# Side-chain requirements of a minibinder against a Trichinella FLYWCH-type domain-containing protein

Target sequence, possibly a single domain of the protein: MADVPELRLVQNRCGGMSLVHEGRAYKLKRAGRQKYWRCSKDKKGCGGAIWTNLDVTSVIKQNDHIESCPVDEHLAYKMEKRQF

Starting minibinder, 63 residues: EDIDIDAMSDAELEELAFALLREIMDSSSDGSEKNKYINLIDEAIDSGDYKKAVKYAIEALKQ

Structure prediction before any mutation:
């Protein structure tokens, strides 16, 4: 089965873009031939990361989060509503 | 593969650093060591020091 995980781009309060995927938020670190996203909890030691295509429509590769990194299945909704 | 990072342009080093970072994410290393290297590589990339990022990435892949 070709599983297409949900990738949502949410504009954060600082005007940047956050990626929300499987209940976790990521910040864009690099936009080269692929986009590299790091978990927003990276300063707390989380190595969670995602590589996407430039259009942010598919996941090329990802690295697992640390065990203590929270998951919130409703995170995209919460972030989108907070922008209002 | 023999990599001469001193002969590489910034664009080549940047692409290599991110390619090696993806390879590290494929590695079976347990999380604390892998996360340490990922954080070191990420800090080097943020500062624009792609030679350092590649150096850390190569070191991580030897673990």
């Amino acid at each position: 089965m070709a599983d297409v995980p949900e990738l949502r781009l949410v504009q954060n309060r600082c005007g940047g873009m956050s990626l929300v995927h499987e209940g976790r938020a990521y910040k864009l670190k690099r936009a080269g031939r692929q986009k590299y996203w790091r978990c927003s909890k990276d300063k707390k030691g989380c190595g969670g990361a995602i590589w996407t295509n430039l259009d942010v429509t598919s996941v090329i590769k990802q690295n697992d989060h640390i065990e203590s990194c929270p998951v919130d299945e409703h995170l995209a909704y919460k972030m989108e509503k907070r922008q209002f | 593969e023999d990599i001469d990072i001193d002969a590489m342009s910034d664009a080549e080093l940047e692409e290599l650093a991110f390619a090696l970072l993806r390879e590290i994410m494929d590695s079976s290393s347990d999380g604390s060591e892998k996360n340490k290297y990922i954080n070191l590589i990420d800090e080097a990339i943020d500062s624009g020091d792609y030679k350092k990022a590649v150096k850390y990435a190569i070191e991580a892949l030897k673990q």

The site lay mainly on target strands, where aromatic Tyr36 and Trp51 were accompanied by basic Lys29, Arg30, Arg38 and Lys61. In the starting design, binder helix 1 covered the aromatic pair and helix 2 supplied polar contacts. All structures and effects on binding were computed, not measured. Each round mutated the best binder so far, termed the template, and mutations were carried forward only when a variant outscored it.

## Round 1

Mutating phenylalanine 18 to tyrosine and aspartate 46 to glutamate was predicted to be neutral. Either ring at position 18, in helix 1, rested against target Arg30, Tyr36 and Trp51, and either acid at position 46, in helix 2, paired with target Lys29. These conservative exchanges apparently preserved the useful chemistry.

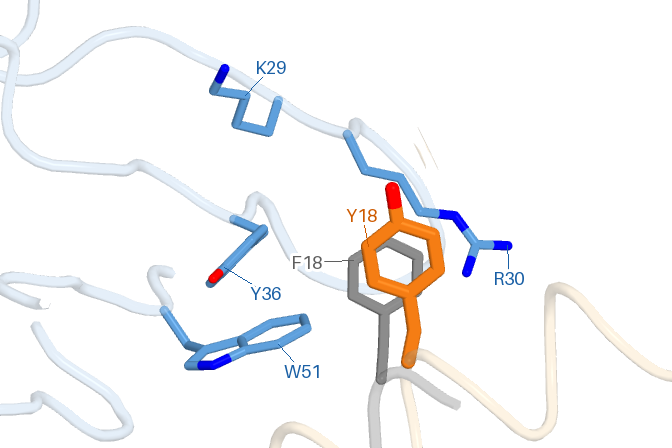
Phenylalanine 18 (gray) to tyrosine (orange), with target Lys29, Arg30, Tyr36 and Trp51 in blue. Throughout, dashed lines are the polar contacts of just the one model drawn; the discussion ignores those that don't recur across predictions.

## Round 2

Isoleucine 38 to glutamine, together with aspartate 42 to serine, was predicted to weaken binding. In helix 2, binder Asp42 had formed salt bridges with target Lys29 and Arg38, whereas Ile38 made only glancing contact. The variant could not be placed confidently, so the lost negative charge was only a plausible cause.

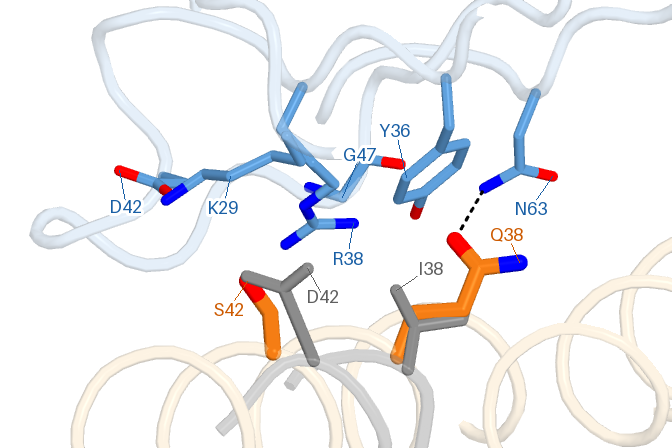
Isoleucine 38 to glutamine and aspartate 42 to serine, near target Lys29, Tyr36 and Arg38.

## Round 3

A variant carrying glutamate 15 to aspartate and methionine 25 to histidine scored level with the template. The shorter acid switched its salt bridge from target Arg33 to Arg30. Further along helix 1, histidine gave up methionine's packing against target Tyr36 and Ala49 but hydrogen-bonded to target Tyr36 and Asn63, perhaps an even trade.

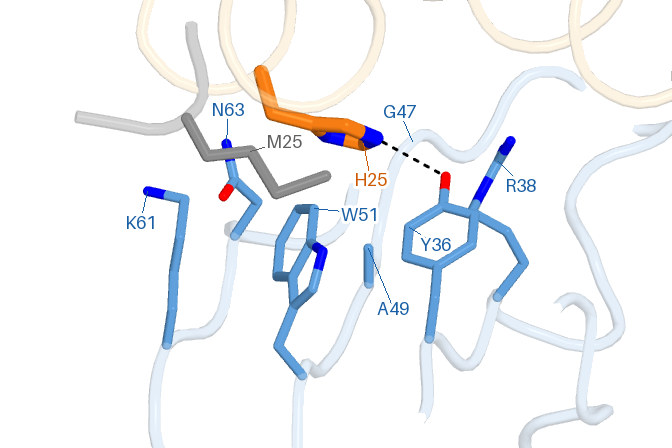
Methionine 25 to histidine, among target Tyr36, Ala49, Trp51 and Asn63.

## Round 4

Changing arginine 22 to tyrosine and glycine 31 to lysine was expected to enhance affinity, and both mutations entered the template. The arginine had touched target Trp51, while tyrosine also reached target Ile60 and Lys61; a neutral ring probably suited this partly hydrophobic, partly basic surface. In helix 2, Lys31 added a salt bridge to target Asp64. Either mutation could have supplied the gain.

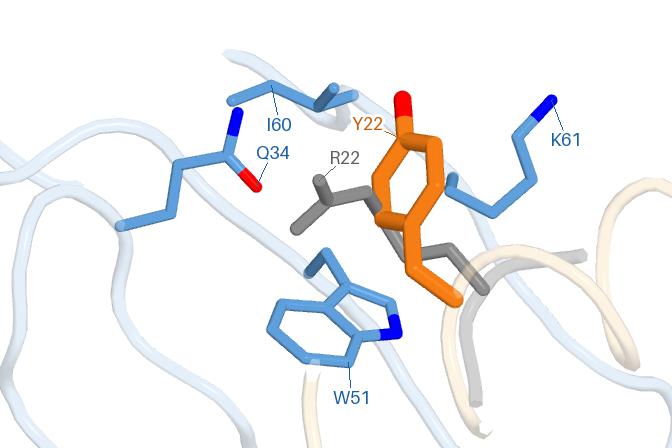
Arginine 22 to tyrosine, beside target Trp51, Ile60 and Lys61.

## Round 5

The combination of tyrosine 22 to leucine and asparagine 39 to histidine scored below the template. Leucine no longer reached target Ile60. In helix 2, histidine failed to reproduce asparagine's hydrogen bonds to the target's Arg38 and Gly45 backbone, so losses on both helices may have contributed.

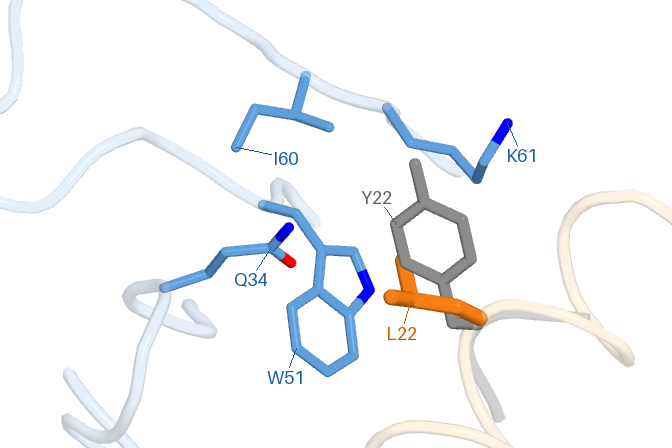
Tyrosine 22 to leucine, beside target Trp51, Ile60 and Lys61.

## Round 6

Little change in affinity was expected from glutamate 14 to valine with phenylalanine 18 to tyrosine. Valine surrendered a salt bridge to target Arg30, while tyrosine kept phenylalanine's packing partners. The bridge from position 14 therefore appeared dispensable.

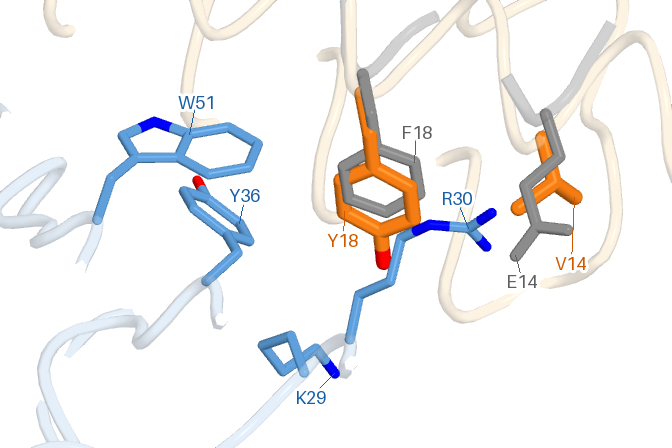
Glutamate 14 to valine and phenylalanine 18 to tyrosine, near target Arg30, Tyr36 and Trp51.

## Round 7

Glutamate 14 to tyrosine, methionine 25 to serine, aspartate 42 to glutamate and aspartate 46 to glutamate were jointly predicted to be deleterious. Both lengthened acids kept their salt bridges, but Tyr14 hardly engaged the target. Serine lacked methionine's reach to target Tyr36, Ala49 and Lys61, and binder Phe18 and Tyr22 also lost contacts. Thinner packing along helix 1 was a likely explanation.

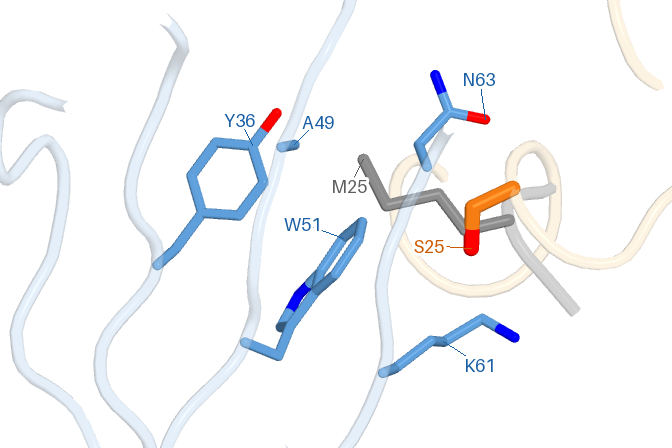
Methionine 25 to serine, among target Tyr36, Ala49, Trp51, Lys61 and Asn63.

## Round 8

With glutamate 14 to valine, phenylalanine 18 to tyrosine, aspartate 26 to glycine and lysine 55 to arginine, the design was expected to be a stronger binder and became the template. Glycine removed a salt bridge to target Lys61, while binder Tyr22 gained a backbone hydrogen bond with that lysine. Arg55, in helix 3, made no stable target contact. Because the first two mutations had been neutral in round 6, the gain presumably required Gly26, Arg55 or both.

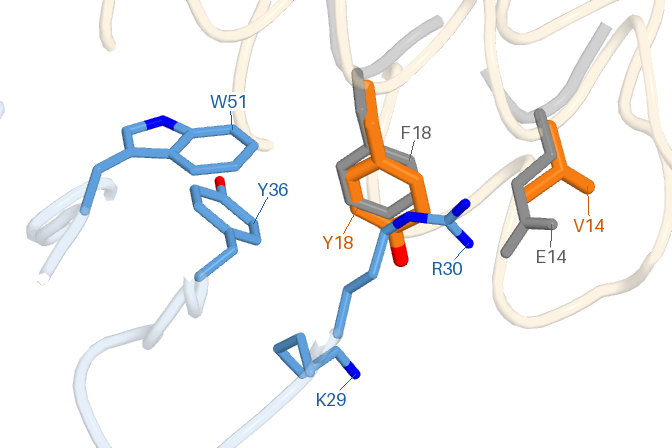
Glutamate 14 to valine and phenylalanine 18 to tyrosine, with target Lys29, Arg30, Tyr36 and Trp51.

## Round 9

Serine 32 to arginine and glutamate 43 to tyrosine left predicted binding about the same. Neither helix 2 position had engaged the target consistently. Tyrosine now hydrogen-bonded to the backbone of target Asp42, without evident benefit.

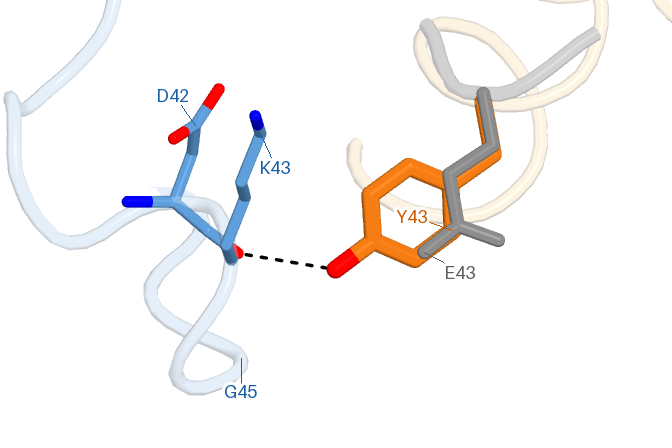
Glutamate 43 to tyrosine, near target Asp42, Lys43 and Gly45.

## Round 10

Pairing glutamate 15 to aspartate with glutamate 43 to tyrosine was predicted to be neutral. Aspartate preserved the salt bridge to target Arg30, suggesting that either length of acid would serve. Binder Tyr43 found no lasting partner this time.

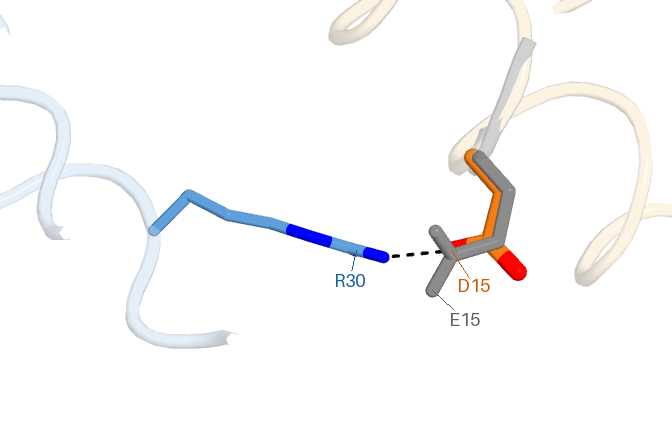
Glutamate 15 to aspartate, beside target Arg30.

## Round 11

Serine 29 to leucine with glutamate 43 to tyrosine was predicted to strengthen binding, and both were retained. Neither Leu29, in a binder loop, nor Tyr43 held the target steadily, so contacts did not explain the gain. The neutral rounds containing Tyr43 pointed toward leucine, although it was never tested alone.

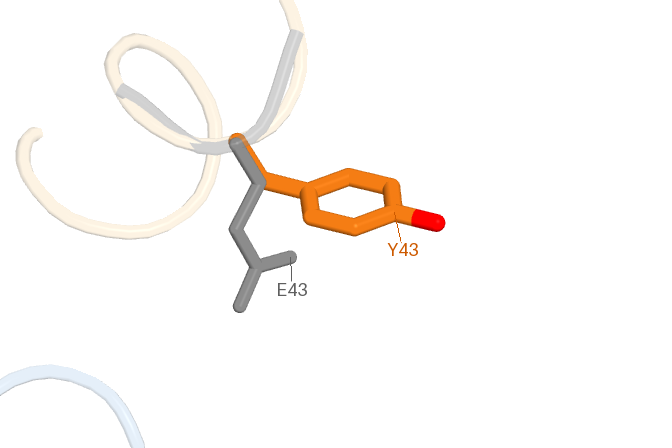
Glutamate 43 to tyrosine, with no target residue near enough to show.

## Round 12

Leucine 21 to serine, lysine 31 to arginine, asparagine 35 to aspartate and aspartate 42 to isoleucine were together expected to reduce affinity sharply. No reliable binding mode emerged. In the template, Leu21 rested on target Tyr36, Lys31 paired with target Asp64, and Asn35 hydrogen-bonded to the target backbone at Gly45 and Gly47. Binder Asp42 held target Tyr36 and Arg38 through polar bonds that isoleucine cannot form. Several anchors were probably lost at once.

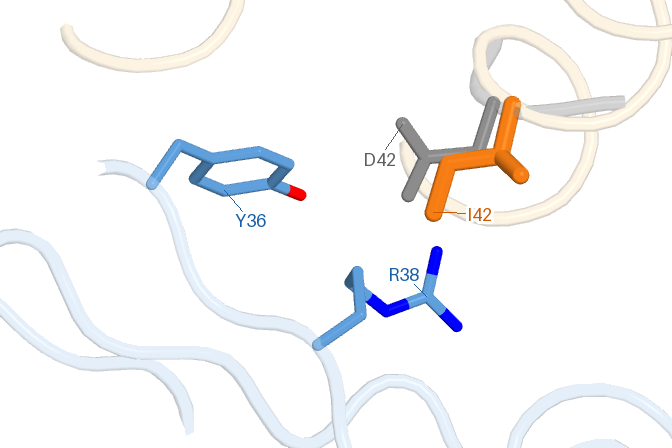
Aspartate 42 to isoleucine, superposed on the template's pose near target Tyr36 and Arg38.

## Round 13

The variant combining tyrosine 22 to methionine, glycine 26 to glutamine, isoleucine 38 to glycine and aspartate 42 to glutamate scored far below the template. Its position on the target was uncertain. It lacked both the ring that had covered target Trp51, Ile60 and Lys61 and the branched side chain that had met target Arg38 and Asn63. Glycine may also have destabilized helix 2.

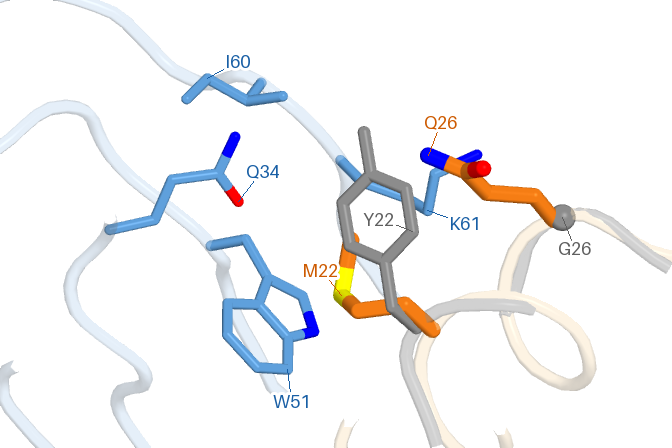
Tyrosine 22 to methionine and glycine 26 to glutamine, superposed on the template's pose near target Trp51, Ile60 and Lys61.

## Round 14

Valine 14 to tryptophan, glutamate 15 to alanine, lysine 34 to arginine and aspartate 42 to proline were predicted to be strongly deleterious as a set. The complex could not be modelled with confidence. The acids that had paired with target Arg30 and Arg38 were gone, and proline, lacking a backbone amide hydrogen, may have disrupted helix 2.

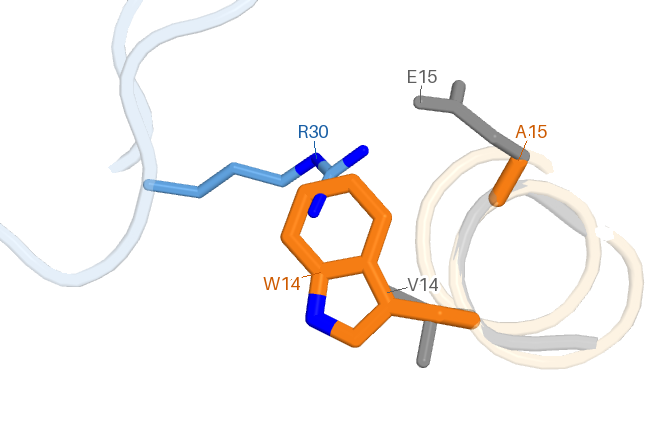
Valine 14 to tryptophan and glutamate 15 to alanine, superposed on the template's pose near target Arg30.

## Round 15

Mutating tyrosine 18 to glutamate and asparagine 39 to threonine was expected to give a weaker binder. Glutamate formed a salt bridge with target Arg30 but lost contact with target Tyr36. Threonine made neither of asparagine's hydrogen bonds, to target Arg38 and Gly45. The added charge pairing apparently could not offset these losses.

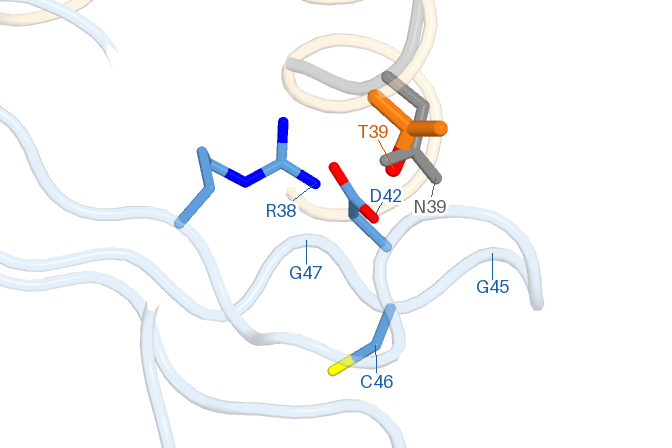
Asparagine 39 to threonine, near target Arg38, Gly45, Cys46 and Gly47.

## Round 16

Valine 14 to aspartate with asparagine 39 to serine was expected to reduce affinity. Aspartate paired with target Arg30, but serine, like threonine, missed the hydrogen bonds to target Arg38 and Gly45. This suggested that a short hydroxyl side chain could not replace an amide with separate donor and acceptor groups.

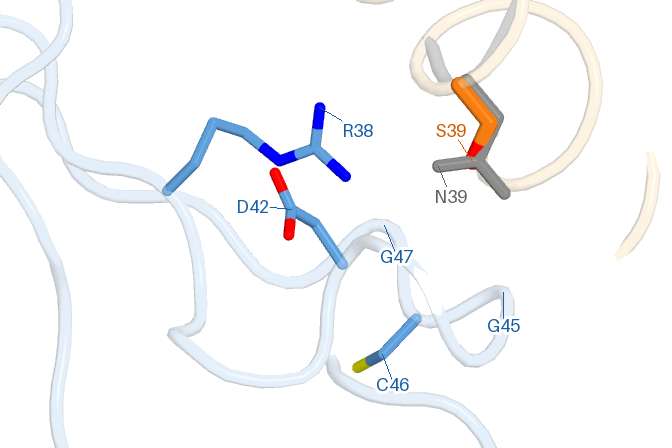
Asparagine 39 to serine, near target Arg38, Gly45, Cys46 and Gly47.

## Round 17

Together, tyrosine 18 to leucine and lysine 34 to arginine were predicted to weaken binding greatly. Leucine still touched target Arg30 and Trp51 but no longer Tyr36, while Arg34, in helix 2, gained a hydrogen bond to target Asn63. The missing ring may have mattered, although these modest contact changes did not account for so large a drop.

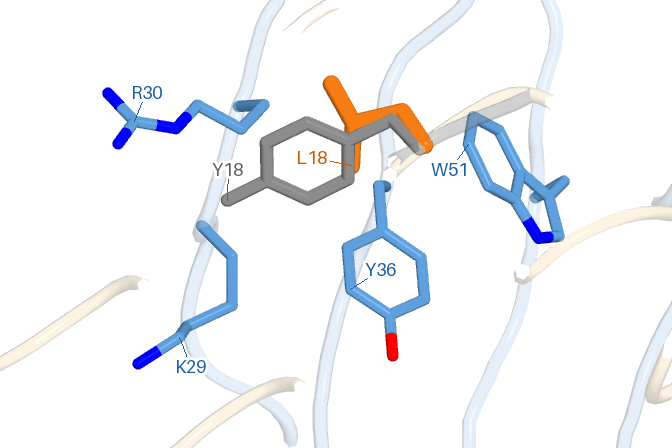
Tyrosine 18 to leucine, beside target Arg30, Tyr36 and Trp51.

## Round 18

Glutamate 1 to serine and aspartate 30 to serine were jointly predicted to be beneficial and were kept. Both lay in binder loops without persistent target contacts. Elsewhere, binder Leu21 and Ile38 gained packing while Tyr18, Tyr22 and Met25 lost some, leaving no clear structural explanation.

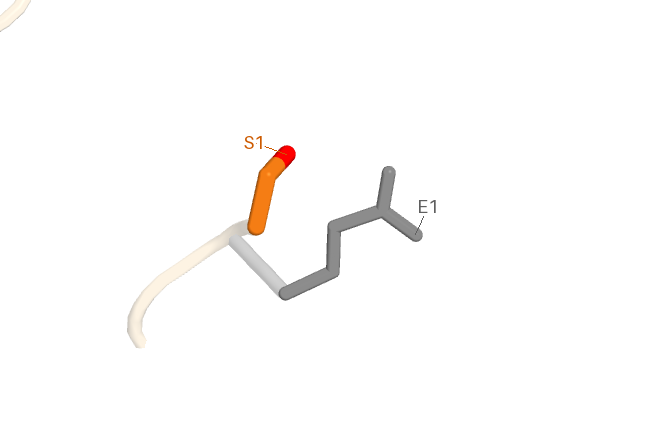
Glutamate 1 to serine, with no target residue near enough to show.

## Round 19

Changing asparagine 39 to leucine and aspartate 42 to asparagine was expected to produce a much weaker binder. No dependable placement was found. Leucine's side chain could not form hydrogen bonds, and asparagine kept aspartate's shape without its charge, so both polar links to target Arg38 were probably compromised.

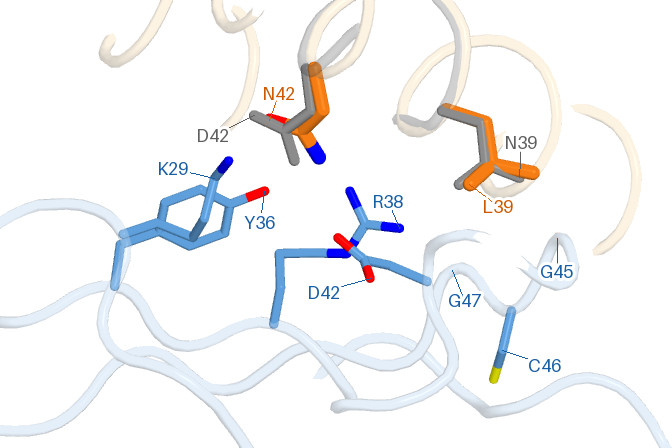
Asparagine 39 to leucine and aspartate 42 to asparagine, superposed on the template's pose near target Tyr36, Arg38 and Gly45.

## The final design and the target's preferences

The best design, from round 18, scored far above the start and had a confidently predicted interface. It carried the mutations of rounds 4, 8, 11 and 18.

Final sequence: SDIDIDAMSDAELVELAYALLYEIMGSSLSKSEKNKYINLIDYAIDSGDYKKAVRYAIEALKQ

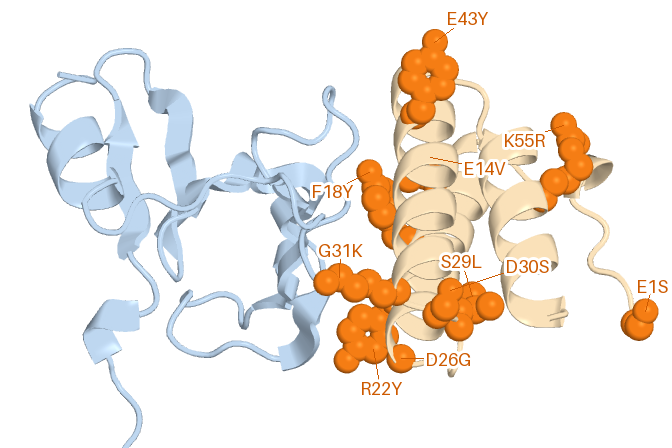
The final complex, with the target pale blue, the binder pale orange and side chains differing from the start as orange spheres.

On binder helix 1, the predictions favored aromatic rings at positions 18 and 22, with Leu21 and Met25 completing the cover over target Tyr36 and Trp51. Phenylalanine or tyrosine served at 18, histidine was tolerated at 25, and either acid at 15 could pair with target Arg30.

On helix 2, they favored Asp42 against target Tyr36 and Arg38, Asn39 linking target Arg38 and Gly45, and hydrophobic Ile38 alongside. Binder Asn35 bonded to the target backbone at Gly45 and Gly47, while binder Lys31 and Asp46 complemented target Asp64 and Lys29, respectively.

Variants fared worse whenever they replaced binder Asn39, removed the acid at 42, gave up a ring at 18 or 22, or placed serine or glycine at 21, 25 or 38. Because mutations always came in groups, these preferences remained inferences. Overall, the predictions favored preserving aromatic packing and the polar bonds around target Arg38 over adding further salt bridges.